Biochemist: The target is the response regulator DrrA from Bacteroidota: MKKKVLLCDNDPDIIEIVSLILSGKGFQVFISTNCEEVPQKIDKYDPDLIIMDLWIPEMGGEKATVLLKNTPKYQDIPVIILSANNEIENISKRSGADGFIAKPFEIKELVDKINSYINGGAK

The starting design is an 88-residue minibinder: HLIAGHTFEEIYEKNGGNRESALVLVLAYGLFKGASDEDQAKAFESKEEIKRVRKNFLRLLRKFGASQKDINKAIKIADEVEKAFDNQ

How does it sit on the target?

Structural biologist: The structures and outcomes here all come from computation, with no measured affinities behind them. The binder's helix 2 covers target Leu20, Ile21, Gly24 and Lys25. Helix 4 gathers hydrophobic side chains around target Ile17 and offers positive charges to Asp11 and Asp13. The following loop and helix 5 run along target Phe105 to Ile107.

Biochemist: Is Lys14→Arg a gain-of-affinity mutation?

Structural biologist: No, predicted affinity is about unchanged. Binder Lys14, in helix 1, only grazes target Ser23. Arginine puts its positive charge near target Lys2, at no evident cost. The starting design remains the current lead.

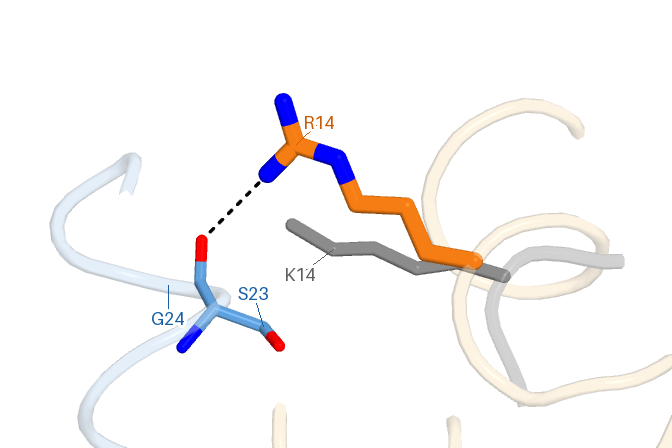
Lys14→Arg near target Ser23 and Gly24, with the old side chain gray, the new one orange and target residues blue. Each close-up shows one of several predicted models, with close polar atoms joined by dashes; only those that persist from model to model count as bonds in the text.

Biochemist: Is Leu60→Trp deleterious to binding?

Structural biologist: Yes, it is predicted to be. In helix 4, leucine rests against target Asp13, Glu16 and Ile17. Tryptophan leaves the binder without a reliable placement, perhaps because its large ring cannot fit against that target helix.

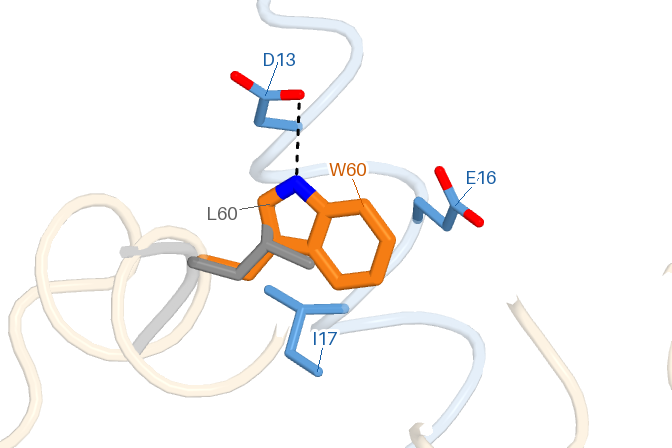
Leu60→Trp with target Asp13, Glu16 and Ile17.

Biochemist: How does Asp70→Arg change affinity?

Structural biologist: It is predicted to lower it sharply. This helix 5 aspartate lies against target Ile107 and hydrogen-bonds to its backbone. With arginine, the docking becomes uncertain. A long, positive side chain probably cannot replace a short hydrogen-bond acceptor.

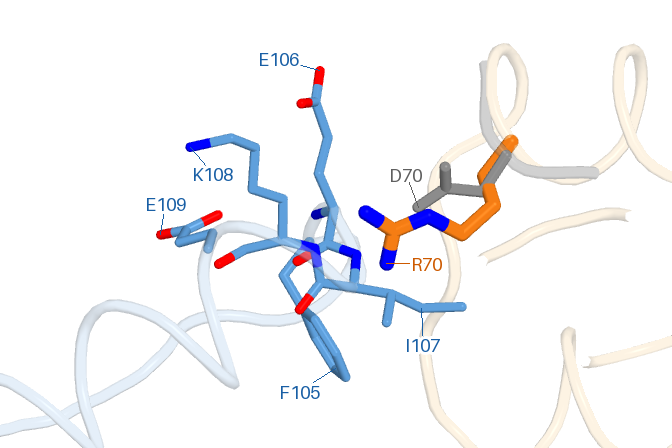
Asp70→Arg laid onto the earlier design's pose, with target Phe105 through Glu109.

Biochemist: Does Phe32→Ile gain affinity?

Structural biologist: Yes, modelled affinity improves, and this variant becomes the current lead. In helix 2, isoleucine keeps phenylalanine's contacts with target Ile21 and Lys25, including the backbone hydrogen bond to Lys25, and adds Gly24. A compact, branched side chain may settle closer to the surface that glycine leaves open.

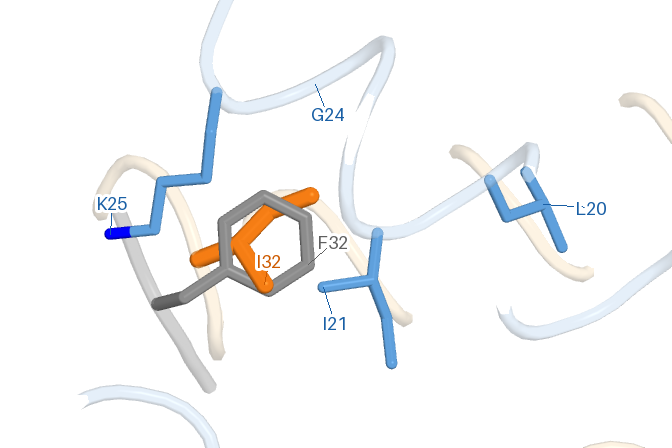
Phe32→Ile with target Leu20, Ile21, Gly24 and Lys25.

Biochemist: Is Phe64→Val deleterious?

Structural biologist: No, it is computed to be advantageous, and it joins Ile32 in the current lead. From helix 4, phenylalanine reaches target Ile17, Val18, Ile21, Phe105 and Leu110. Valine covers a smaller target patch of Ile14, Ile17 and Phe105, while binder Lys33 gains contact with target Gly24. The ring may be too bulky for the binder to seat comfortably, despite its wider reach.

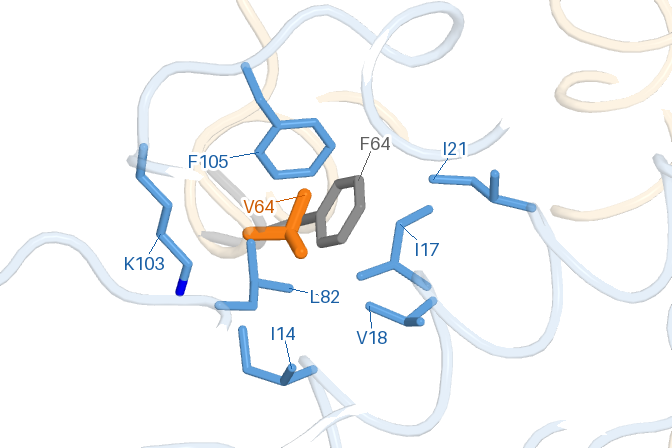
Phe64→Val with target residues including Ile14, Ile17, Val18 and Phe105.

Biochemist: What does Val64→Ile do to affinity?

Structural biologist: The prediction is a large drop. Isoleucine meets the same target residues as valine. Elsewhere, binder Lys69 gains a salt bridge to target Glu106, and binder Lys33 loses target Gly24. These contacts hardly explain the loss, though the extra carbon may crowd the site.

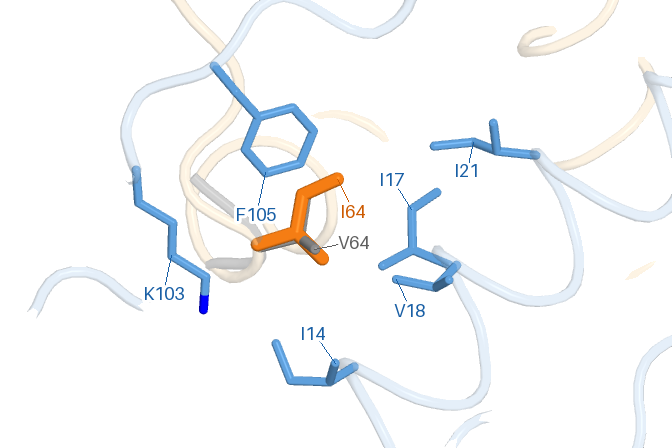
Val64→Ile with target residues including Ile14, Ile17 and Phe105.

Biochemist: Is Ala4→Leu a gain-of-affinity mutation?

Structural biologist: No, it reduces predicted affinity. Neither residue makes lasting contact with the target from this binder loop, so the interface offers no explanation.

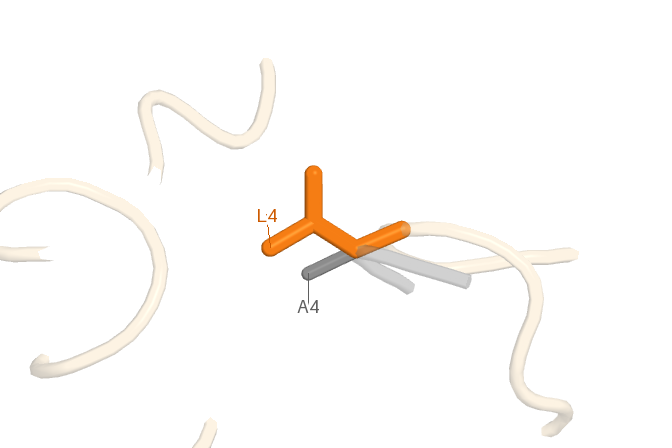
Ala4→Leu, with no target residue close enough to draw.

Biochemist: Does Lys63→Arg harm binding?

Structural biologist: Yes, severely in the predictions. Both side chains extend from helix 4 to form salt bridges with target Asp11 and Asp13, and both lean on Asp13. Arginine's broad, flat tip might fit less well, but the contacts reveal no cause.

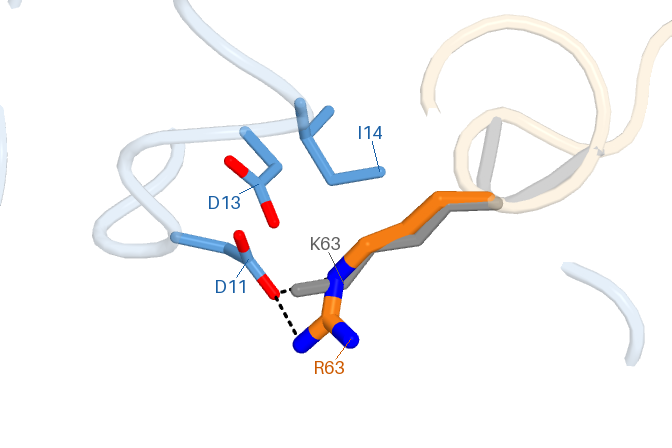
Lys63→Arg with target Asp11, Asp13 and Ile14.

Biochemist: How does Lys14→Leu change affinity?

Structural biologist: It is expected to leave it about the same. Leucine gives up the charge and lysine's faint contact with target Ser23, suggesting that neither contributes much.

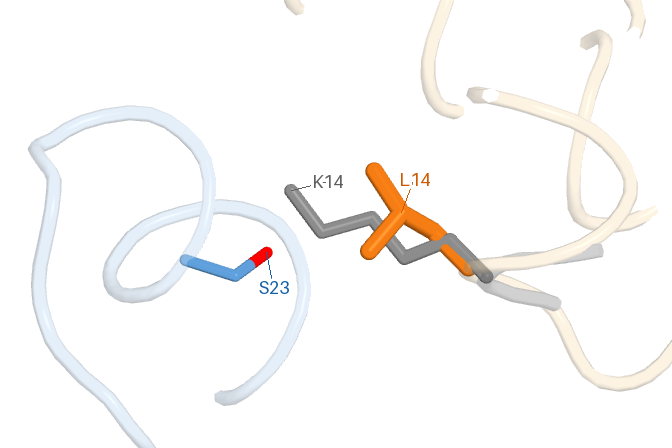
Lys14→Leu with target Ser23.

Biochemist: Does Asp70→Val gain affinity?

Structural biologist: No, computed affinity falls steeply. Valine sits against target Glu106 and Ile107 but cannot hydrogen-bond to the Ile107 backbone as aspartate does. Binder Ser67 trades packing for a hydrogen bond with target Glu106, and binder Lys69 now rests against that glutamate. Apparently neither compensates.

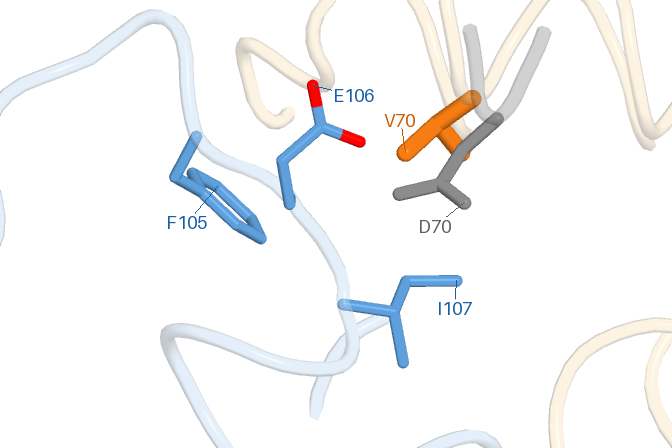
Asp70→Val with target Phe105, Glu106 and Ile107.

Biochemist: Is Asp70→Phe deleterious?

Structural biologist: Yes, predicted binding is much weaker. Aspartate's hold on target Ile107 gives way to a complex with no dependable arrangement. Like arginine and valine, phenylalanine lacks a side-chain oxygen to accept a hydrogen bond, which is plausibly their shared problem.

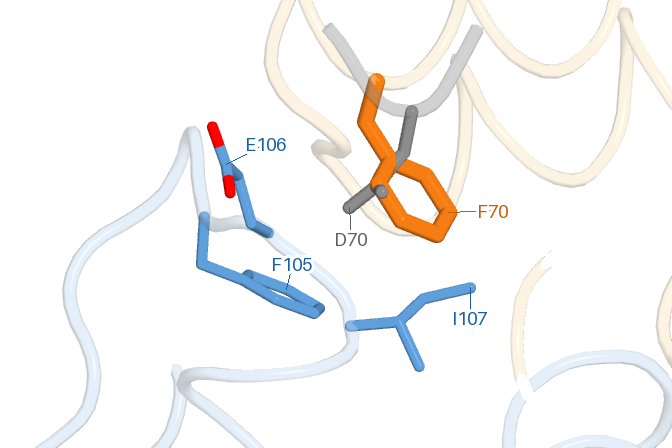
Asp70→Phe with target Phe105, Glu106 and Ile107.

Biochemist: How does Leu60→Asn affect affinity?

Structural biologist: Modelled affinity drops greatly. Asparagine still touches target Asp13 and Ile17 but loses Glu16, and its polar amide is probably a poor partner for Ile17. Together with the tryptophan variant, this suggests a need for a medium-sized hydrophobic side chain.

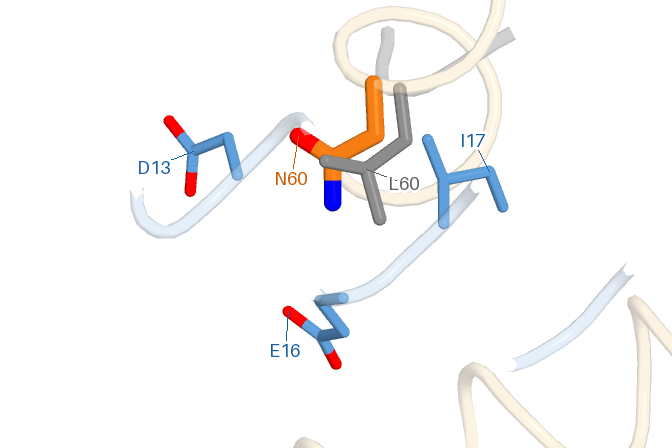
Leu60→Asn with target Asp13, Glu16 and Ile17.

Biochemist: Is Asn15→Ala a gain-of-affinity mutation?

Structural biologist: Yes, predicted affinity improves greatly, and Ala15 joins Ile32 and Val64 in the current lead. Either residue only brushes target Leu20 from helix 1, so the contact changes lie elsewhere. Binder Ser21 gains packing against target Leu20, and binder Tyr29 against target Gly24. Meanwhile, binder Lys33 and Val64 lose target Gly24 and Ile14, respectively. Alanine is small and favors helices, so it may let neighboring helix 2 settle better.

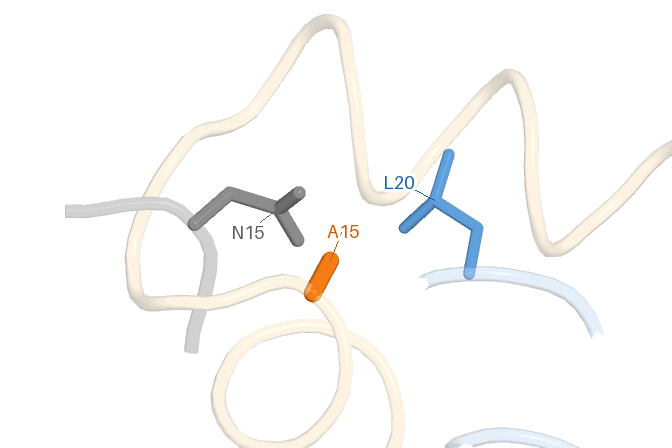
Asn15→Ala with target Leu20.

Biochemist: Is Asn56→Lys deleterious?

Structural biologist: No, it is predicted to be roughly neutral and is not carried forward. In helix 4, asparagine scarcely reaches target Glu16, whereas lysine forms a salt bridge with it. The cost of shedding water and ordering a flexible side chain may cancel the attraction.

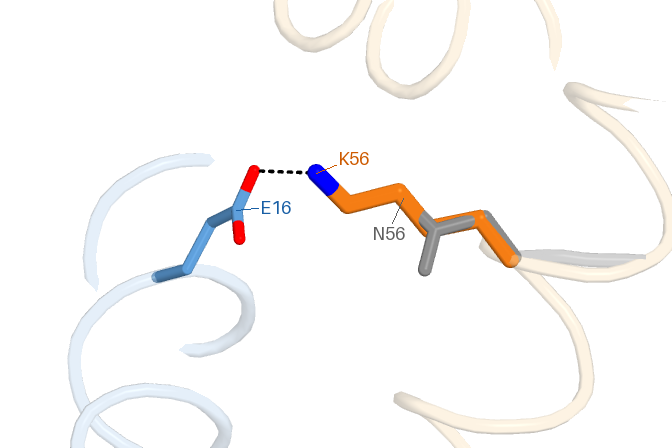
Asn56→Lys with target Glu16.

Biochemist: How does Val64→Ile change affinity with Ala15 present?

Structural biologist: It again lowers computed affinity, though less steeply. Isoleucine retains target Ile17 and Phe105 and adds Val18. As with phenylalanine, touching more of the target brings no benefit, consistent with limited room.

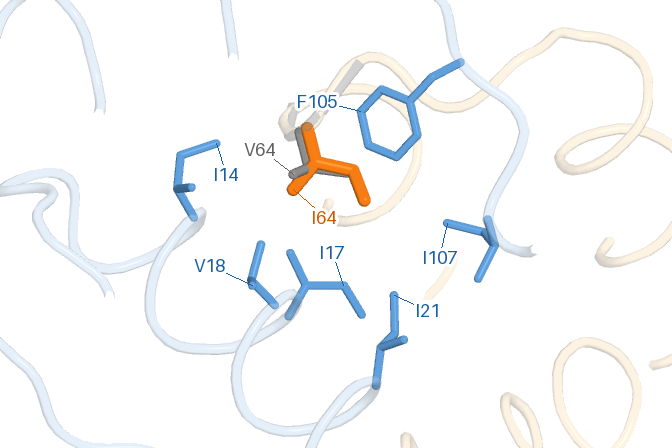
Val64→Ile with target residues including Ile17, Val18 and Phe105.

Biochemist: Does Asp70→Ile gain affinity?

Structural biologist: No, a large loss is predicted. Isoleucine lies against target Glu106, giving up both the packing and the backbone hydrogen bond at Ile107. Binder Lys63 and Val64 pick up target Ile14, and binder Ser67 hydrogen-bonds to target Glu106, but these seem poor substitutes for the aspartate anchor.

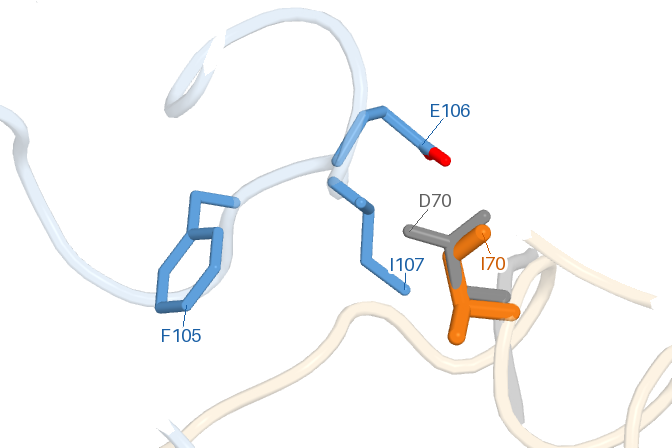
Asp70→Ile with target Phe105, Glu106 and Ile107.

Biochemist: Does Lys14→Met harm binding?

Structural biologist: No, it is about neutral in the predictions, so the current lead stands. Here binder Lys14 has a backbone hydrogen bond with target Ser23 but sits near the like charge of target Lys2. Methionine removes that charge and only skims Ser23. The effects may cancel, or both may be small.

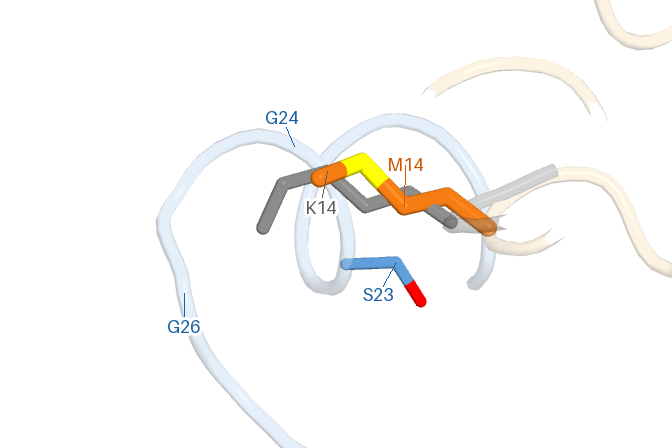
Lys14→Met with target Ser23, Gly24 and Gly26.

Biochemist: Which design comes out best overall?

Structural biologist: The variant combining Asn15→Ala, Phe32→Ile and Phe64→Val. Its interface is confidently modelled, and its predicted binding is far better than the starting design's. Its sequence is: HLIAGHTFEEIYEKAGGNRESALVLVLAYGLIKGASDEDQAKAFESKEEIKRVRKNFLRLLRKVGASQKDINKAIKIADEVEKAFDNQ

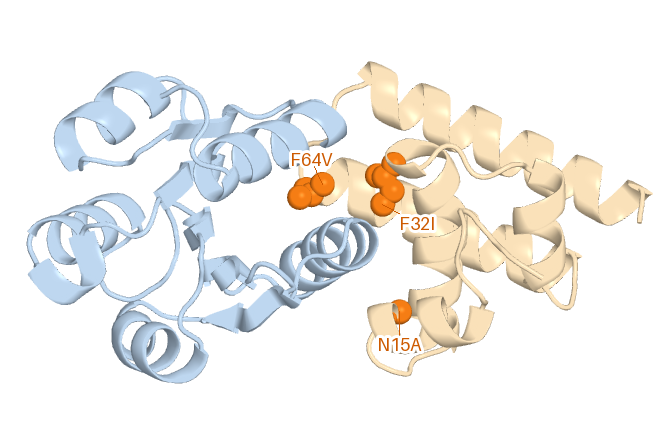
The final complex, with the target pale blue, the binder pale orange and side chains that differ from the start as orange spheres.

Biochemist: So what does this target want from a binder?

Structural biologist: The predictions favor a closely fitted hydrophobic center with polar anchors around it. Binder Phe57, Leu60, Leu61 and Val64 surround target Ile17, while binder Val24, Leu25, Tyr29 and Ile32 cover the target stretch from Leu20 to Lys25. On the binder, position 60 prefers leucine to tryptophan or asparagine, 64 prefers small valine to isoleucine or phenylalanine, and 32 prefers isoleucine to phenylalanine. Alanine at 15 helps, apparently indirectly.

Among the anchors, the predictions strongly favor binder Asp70 against the target Ile107 backbone, and binder Lys63 over arginine against target Asp11 and Asp13. Binder Gly65 and Ser67 make backbone hydrogen bonds with target Phe105, and binder Arg59 and Lys69 pair with target Asp13 and Glu106, though no variant tests those binder positions.

The changes at binder positions 14 and 56 make little predicted difference. What the predictions discourage is adding bulk to the center, putting leucine at binder position 4, or trading Asp70's hydrogen bond for hydrophobic contact.